Shaping a minibinder against HypA

Our starting design is a 70-residue minibinder set against the hydrogenase maturation factor HypA from Acidobacteriota.

Target: MHEMAIAESVFEIAFAEAEKHASAKIRKIKLSIGEFSGVVRDALEFAFEVLKPGTAAENVEIEIEVVKMKTFCPKCGESECGLSDIRLKCDGCSGPLEVTAGREMQVDYIDLDDGV

Starting binder: RRIYLTDSEGYRRLNEKFDIFWYVIAMNLIRQLKKGNISKEEFYENIEVVRMYDPEFYYEFEDEMERLLQ

This is the structural model for those sequences.
């Protein structure tokens, strides 16, 4: 499952950070996931639940922010679209739009519980 | 203690490994064409932008696109 591999990679990043801090427990992980990343949120959340037991992240809170697609026309400015109304051509000038948000797949921050 | 991951290596690794953005765009454009929500002209105008930004993806996907549009 695609989401399982993503969750494994997220935990790999988080565990590496925890090791830098006396192998602290991971209290929270904040993710930004683009609307057009192809990630199914519920599947990703399930993948995390499968992976948590017996790890530094056993009791972790996972916060997922879904980022809407934004596009930009150098002549006409910023706009938004969704999965059902994809627009890659500018309504104002017919030029191609640049995608400026909605592709994210990133760990924004991690909260560690190191007793301090 | 909150650790912000501003390191471009961590961010880049996830995107490089799992980035299917143009496939998601192309598949949803096909879906909208099949549902009748956009015309063939509108479809090809949008798919040309996909080709412009990621020609490697486009030419790998082109045969699948043709099969799906039959």
């Amino acid at each position: 499952m695609h989401e399982m591999a993503i969750a494994e990679s997220v935990f790999e990043i988080a565990f590496a950070e925890a090791e830098k801090h006396a192998s602290a427990k991971i209290r929270k992980i904040k993710l930004s996931i683009g609307e057009f990343s192809g990630v199914v949120r519920d599947a990703l959340e399930f993948a995390f639940e499968v992976l948590k037991p017996g790890t530094a992240a056993e009791n972790v809170e996972i916060e997922i922010e879904v980022v809407k697609m934004k596009t930009f026309c150098p002549k006409c400015g910023e706009s938004e679209c969704g999965l059902s109304d994809i627009r890659l051509k500018c309504d104002g000038c017919s030029g191609p739009l640049e995608v400026t948000a909605g592709r994210e797949m990133q760990v924004d921050y991690i909260d560690l519980d190191d007793g301090v | 203690r909150r650790i912000y991951l501003t390191d471009s290596e961590g961010y880049r690794r996830l995107n490089e490994k799992f980035d299917i953005f143009w496939y998601v765009i192309a598949m949803n454009l096909i879906r909208q064409l099949k549902k009748g929500n956009i015309s063939k002209e509108e479809f090809y105008e949008n798919i040309e932008v996909v080709r412009m930004y990621d020609p490697e993806f486009y030419y790998e996907f082109e045969d699948e696109m043709e099969r799906l549009l039959q």

The binder's opening strand pairs with the target's strand around Ile110. A loop then crosses the target's Ile13 and Met105, the first helix lies against target Phe36 and Ile86, and the second reaches target Leu88 through Leu97. Every structure and binding effect here is computed, not measured. Each step edits the baseline, meaning the best design so far.

Step 1. If you make R1M, F18Y, D19E and L29V, predicted binding goes down. At the strand's tip, Met1 loses arginine's bonds to target His21 and Asp114. In the loop, Tyr18 hydrogen-bonds to target Ser9 while the binder's Lys17 stops doing so, and Glu19 preserves the salt bridge to target Arg103. Val29, in the first helix, still meets target Ile86. No single edit can be blamed, and we keep the starting design.

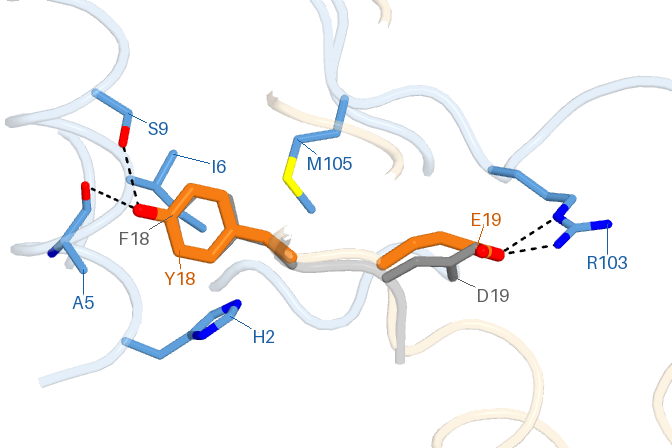
F18Y and D19E near target Ser9, Arg103 and Met105, with old side chains gray, new ones orange and target residues blue. Throughout, dashed lines are the polar contacts of just the one model drawn; the text follows the consensus of the predictions, so the two can differ.

Step 2. The R2I, Q32M form is predicted to grip the target more tightly. On the strand, Ile2 still lies against target Tyr109 and Asp111, giving up a salt bridge to the latter but removing a positive charge near target Arg27 and Lys28. In the first helix, Gln32 met only target Ser84, whereas methionine also reaches Asp85 and Ile86. Less repulsion and broader packing could both contribute. Both edits enter the baseline.

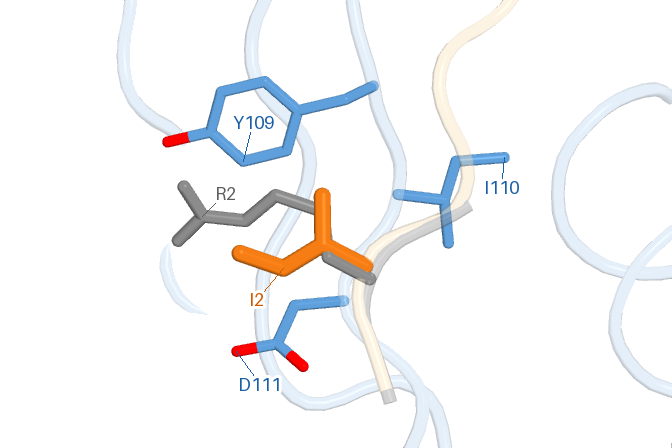
R2I beside target Tyr109, Ile110 and Asp111.

Step 3. The predicted effect of L14Y and N28M on binding is a reduction. The loop's Leu14 nestled among target Ser9, Val10, Ile13, Met105 and Gln106. Tyrosine retains only Met105 and adds Ile6, so its ring may fit this spot poorly. Met28 improves the first helix's faint contact with target Leu83 and Ile86, but we drop the pair.

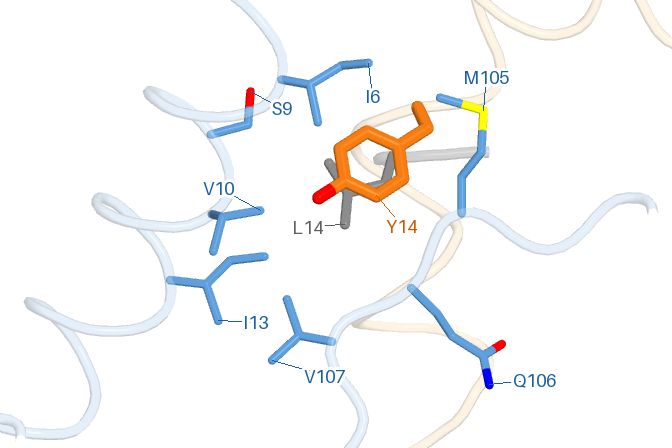
L14Y among target Ile6, Ile13 and Met105.

Step 4. The variant with I3E and M32F has much lower predicted affinity than the baseline. The strand's Ile3 rested on target His21 and Leu112. Glutamate keeps the backbone pairing but leaves Leu112 and brings a negative charge close to target Glu17, a plausible penalty. Phe32, meanwhile, loses target Asp85. Neither edit stays.

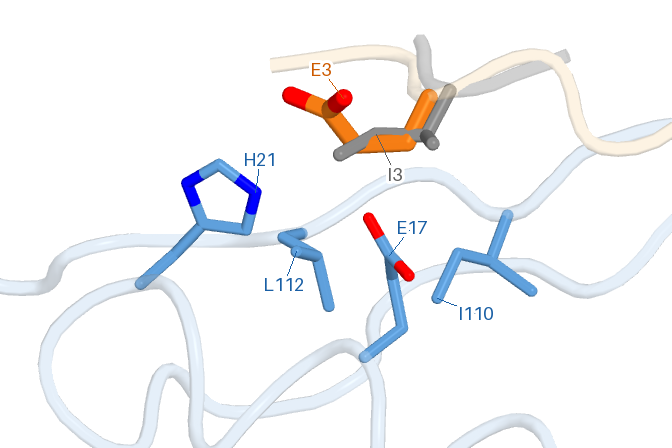
I3E near target Glu17, His21 and Leu112.

Step 5. Make R1Q, F18M, I20V and E45K, and predicted binding stays about where it is. Gln1 keeps its backbone bonds but loses target His21 and Asp114. Met18 gives up target Ala5 and Ile6, and Val20, in the first helix, loosens from target Gly38. Position 45, in the second helix, only brushes target Lys89 with either charge. These lost contacts seem dispensable, at least in combination. The baseline stands.

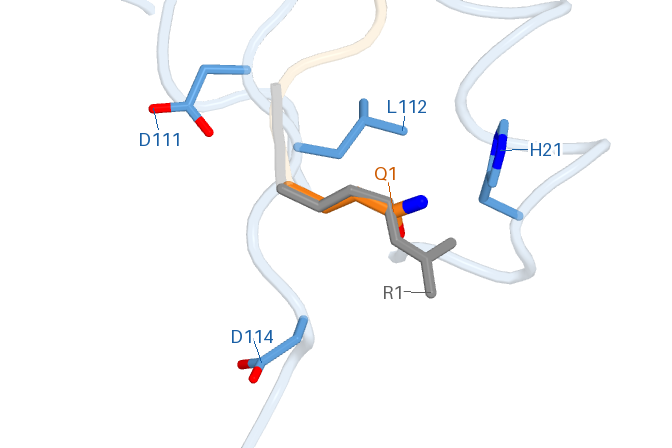
R1Q beside target His21, Asp111, Leu112 and Asp114.

Step 6. The Y11R, E45R, V49L, Y53R form grips far less tightly in the prediction. Arg11 loses the loop's contact with target Gln106, and Arg45 finds no steady partner. In the second helix, Leu49 and the unchanged Met52 both come away from target Pro96. Arg53 keeps tyrosine's hydrogen bond to the backbone of target Leu97, but not its packing. Uncovering this nonpolar patch probably contributes, and we discard the set.

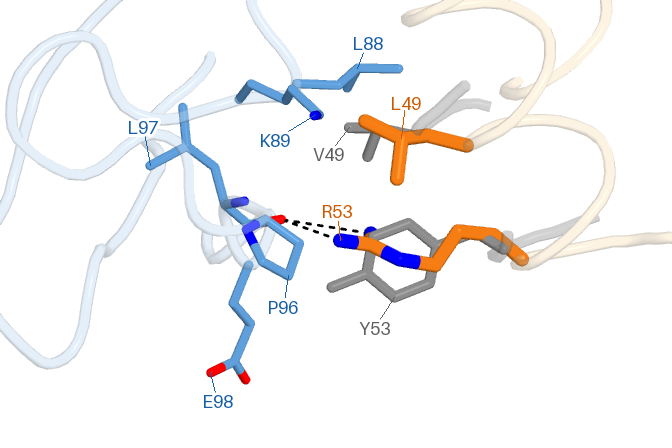
V49L and Y53R near target Leu88, Pro96 and Leu97.

Step 7. Judged against the baseline, R1G, I3V, W22L and Y53Q reduce predicted binding. Gly1 makes only backbone bonds, while Val3 preserves isoleucine's contacts. In the first helix, Leu22 loses tryptophan's faint touch on target Leu88, Val99 and Arg103. Gln53 neither bonds to target Leu97 nor sits firmly against it, making it one suspect among several. Nothing carries forward.

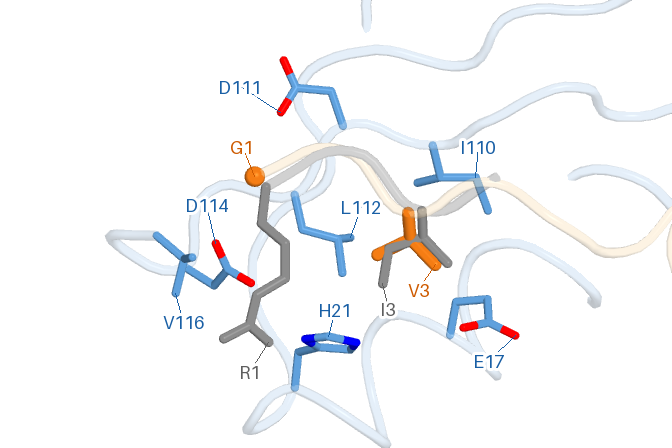
R1G and I3V near target His21, Ile110 and Leu112.

Step 8. With I3K and W22Y, predicted affinity is lower. Lys3 loses the backbone pairing with target Ile110 and only skims Leu112, and the binder's Arg1 lets go of target His21 and Leu112. Tyr22, like tryptophan, is marginal to the interface. The strand's tip appears to peel away, perhaps because lysine replaces a branched, nonpolar side chain poorly. We keep the baseline.

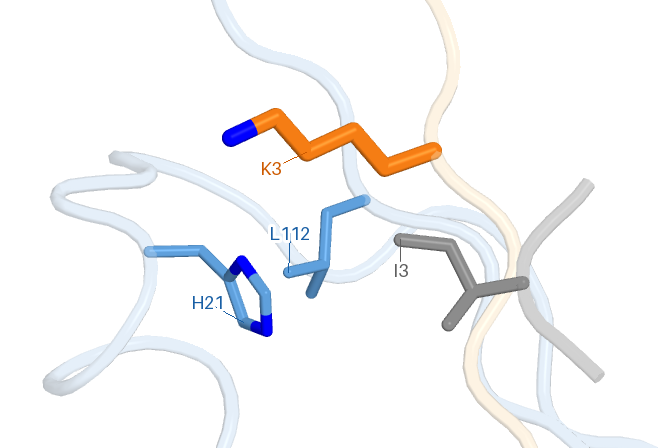
I3K near target His21 and Leu112, with the old binder laid onto the new pose.

Step 9. If you make I2R, D19R, V24T and Y53H, predicted binding falls sharply. Arg2 regains target Asp111 as a salt-bridge partner but sits near target Lys28. Reversing the charge at 19 breaks the bridge to target Arg103. His53 keeps the hydrogen bond to target Leu97 without the packing. In the first helix, Thr24 retains target Phe36 and adds hydrogen bonds to the backbone of Ser37 and Gly38, but that does not rescue the set, which we drop.

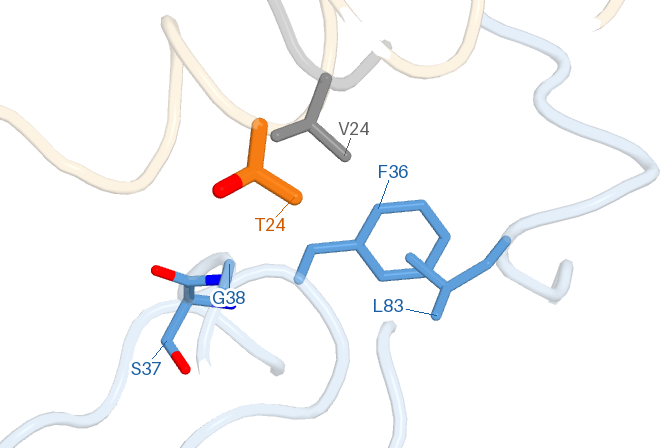
V24T beside target Phe36, Ser37 and Gly38.

Step 10. The Y4W, M32F, E45D, M52E form is expected to hold the target less tightly. The strand's Trp4 adds target Asp108 to Tyr109, and Phe32 trades target Asp85 for Leu83. Asp45 remains peripheral. Glu52 scarcely reaches target Pro96, whose nonpolar ring plausibly suits methionine better than a charge. The baseline is unchanged.

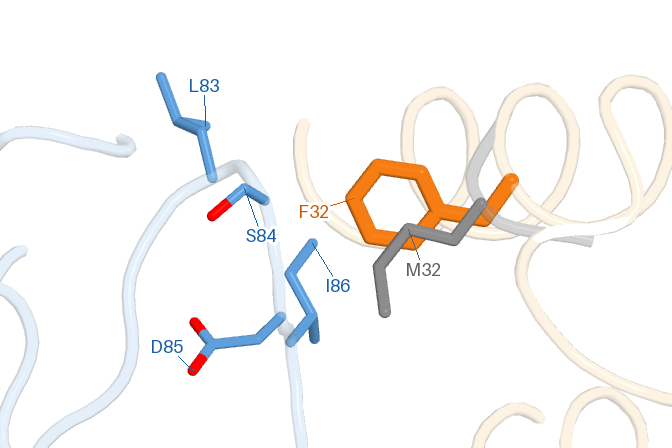
M32F against target Leu83, Ser84, Asp85 and Ile86.

Step 11. The effect of R1Q, L5S, D7E and E9A on predicted binding is an improvement. Gln1 loses the salt bridge to target Asp114 but still bonds to His21. Just past the strand, Ser5 gives up leucine's contacts with target Glu17 and Ile110 while staying paired with Asp108.

Now look along the loop, where positions 7 and 9 had no steady contacts. Glu7 lies against target Ile13 and pairs backbone to backbone with Val107. Ala9 pairs with target Met105 and bonds to target Ser9, and the binder's Ser8 also bonds to Met105. The binder's Leu14 leaves its old site. The loop appears to extend the strand pairing, which may explain the gain, though no edit can claim it alone. All four join the baseline.

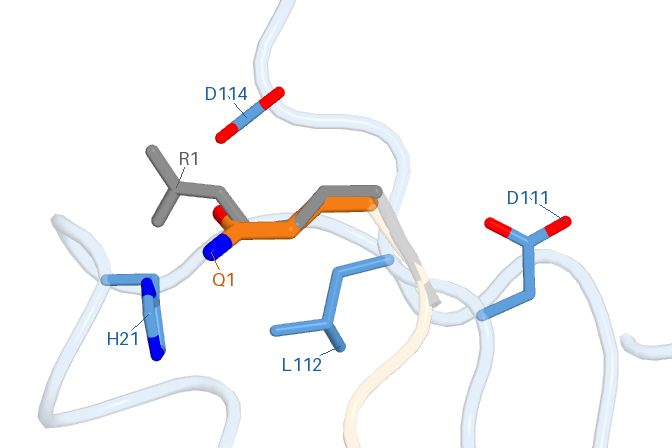
R1Q with target His21, Asp111, Leu112 and Asp114.

Step 12. The variant carrying S5Q, E7D, W22M and N28S has far lower predicted affinity. Gln5 loses the pairing with target Asp108, and the shorter Asp7 loses both target Ile13 and Val107. Met22 makes no steady contact, while Ser28 swaps target Leu83 for Ile86. Unzipping the extended pairing is a likely cause, and we keep none of these edits.

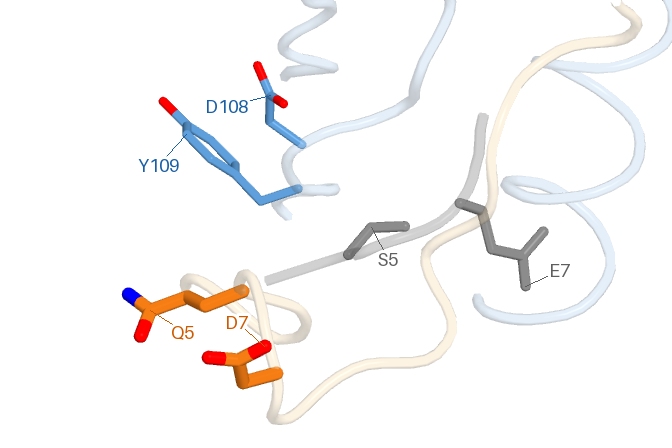
S5Q and E7D near target Asp108 and Tyr109, with the old binder laid onto the new pose.

Step 13. Make I3L and S5E, and predicted binding stays roughly level. Yet both positions lose their backbone pairing, with target Ile110 and Asp108 respectively, and now only graze that strand. The binder's Glu7 also leaves target Ile13. The contacts do not explain why this costs so little. The baseline stays.

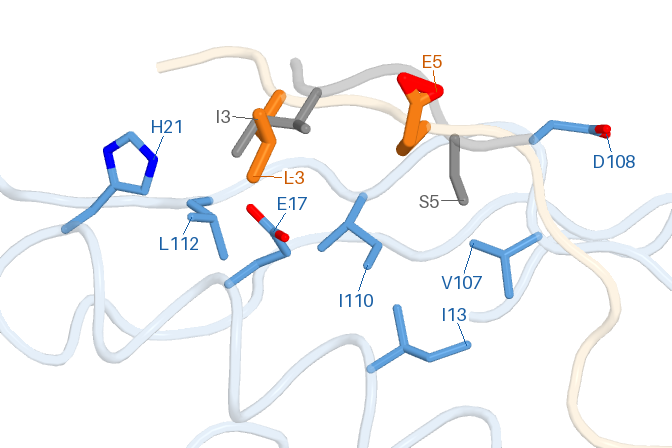
I3L and S5E near target Val107, Asp108, Ile110 and Leu112.

Step 14. The I3V, Y4P form is predicted to grip about as tightly. Val3 loses target His21 but holds Glu17, Leu112 and the pairing with Ile110. Pro4 gives up tyrosine's firm contact with target Tyr109, suggesting that an aromatic ring is optional here. With no gain, neither edit is adopted.

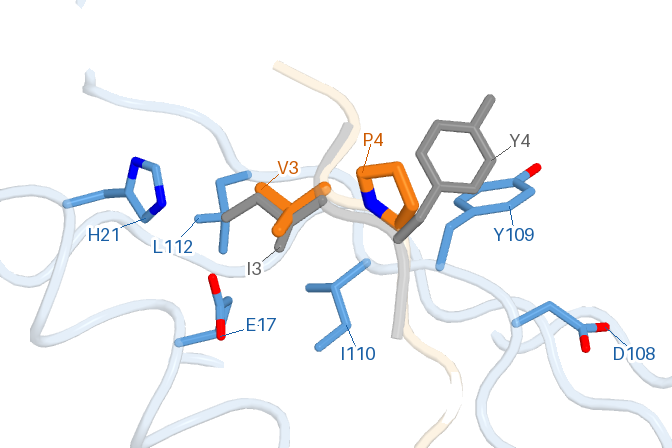
I3V and Y4P near target Tyr109, Ile110 and Leu112.

Step 15. The predicted effect of I2R and R12Y is neutral. Arg2 again pairs with target Asp111 while approaching Lys28. In the loop, Tyr12 reaches target His2 and Ile6, where arginine had no steady contact. The edits may offset each other, or each may matter little, so we cannot say that isoleucine drove the gain in step 2. We retain the baseline.

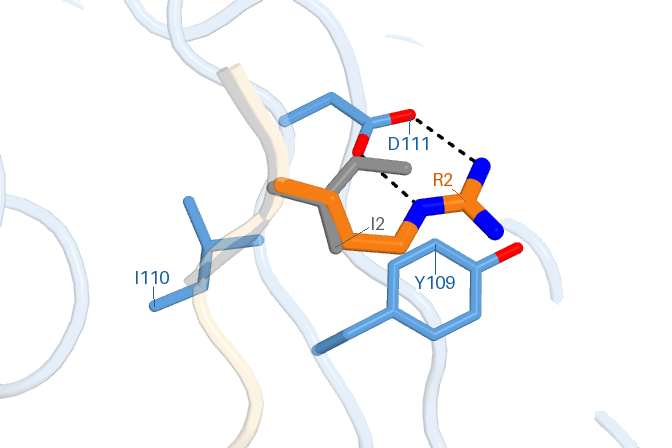
I2R beside target Tyr109, Ile110 and Asp111.

Step 16. With Q1R and M32R, predicted affinity is much lower. Arg1 restores the salt bridge to target Asp114. Arg32 hydrogen-bonds to the backbone of target Ser84 and Ile86 but loses methionine's packing against Asp85 and Ile86. Because earlier baselines accommodated Arg1, suspicion falls on Arg32, whose charge may be costly to bury. Both edits are dropped.

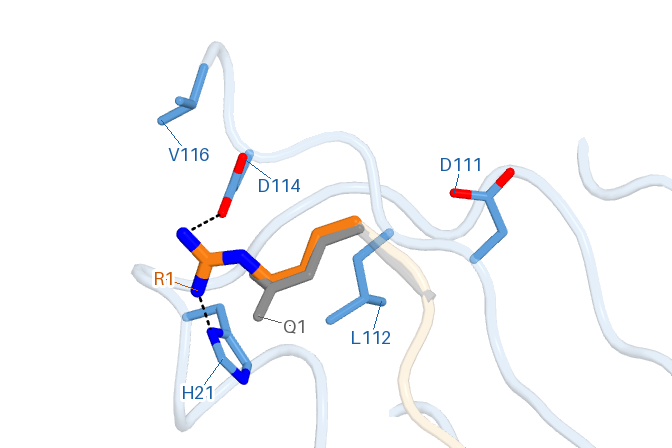
Q1R near target His21, Leu112 and Asp114.

Step 17. If you make I2R, V24Y, I25Q and E45D, predicted binding drops steeply. The model cannot place this binder reliably, so we have no new contacts to read. Val24 and Ile25 both rested on target Phe36, and a bulky tyrosine beside a polar glutamine could disrupt that nonpolar fit, but this is conjecture. The baseline stands.

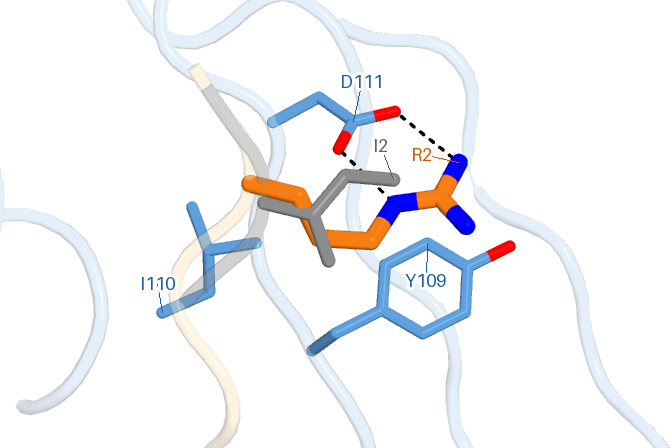
I2R with target Tyr109, Ile110 and Asp111.

The best design overall comes from step 11 and carries R1Q, R2I, L5S, D7E, E9A and Q32M. It is predicted to bind far better than the start, with a confidently modelled interface.

Final binder: QIIYSTESAGYRRLNEKFDIFWYVIAMNLIRMLKKGNISKEEFYENIEVVRMYDPEFYYEFEDEMERLLQ

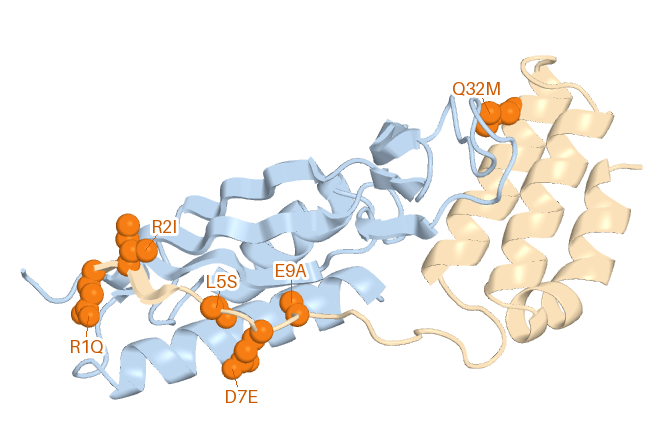
The whole final complex, with the target pale blue, the binder pale orange and side chains that differ from the start as orange spheres.

So what does this target want? With the caution that every step combines edits, the predictions favor a binder that pairs its backbone along target Met105 to Leu112, using positions 1, 3, 5, 7 and 9. Position 3 suits a nonpolar side chain such as isoleucine or valine, and Ser5, Glu7 and Ala9 work as a set. Positions 1, 2 and 4 look more permissive.

On the helices, the predictions favor nonpolar cover: the binder's Phe21, Val24 and Ile25 on target Phe36, Leu29 and flexible Met32 on target Ile86, and Val49 and Met52 on target Pro96. Position 53 suits tyrosine, which offers target Leu97 both a ring and a hydrogen bond.

The changes to avoid, going by the designs predicted to bind less well, are a charge at 3, 32 or 52, replacing Tyr53, and bulky or polar residues facing target Phe36. An added salt bridge or hydrogen bond does not reliably make up for lost packing.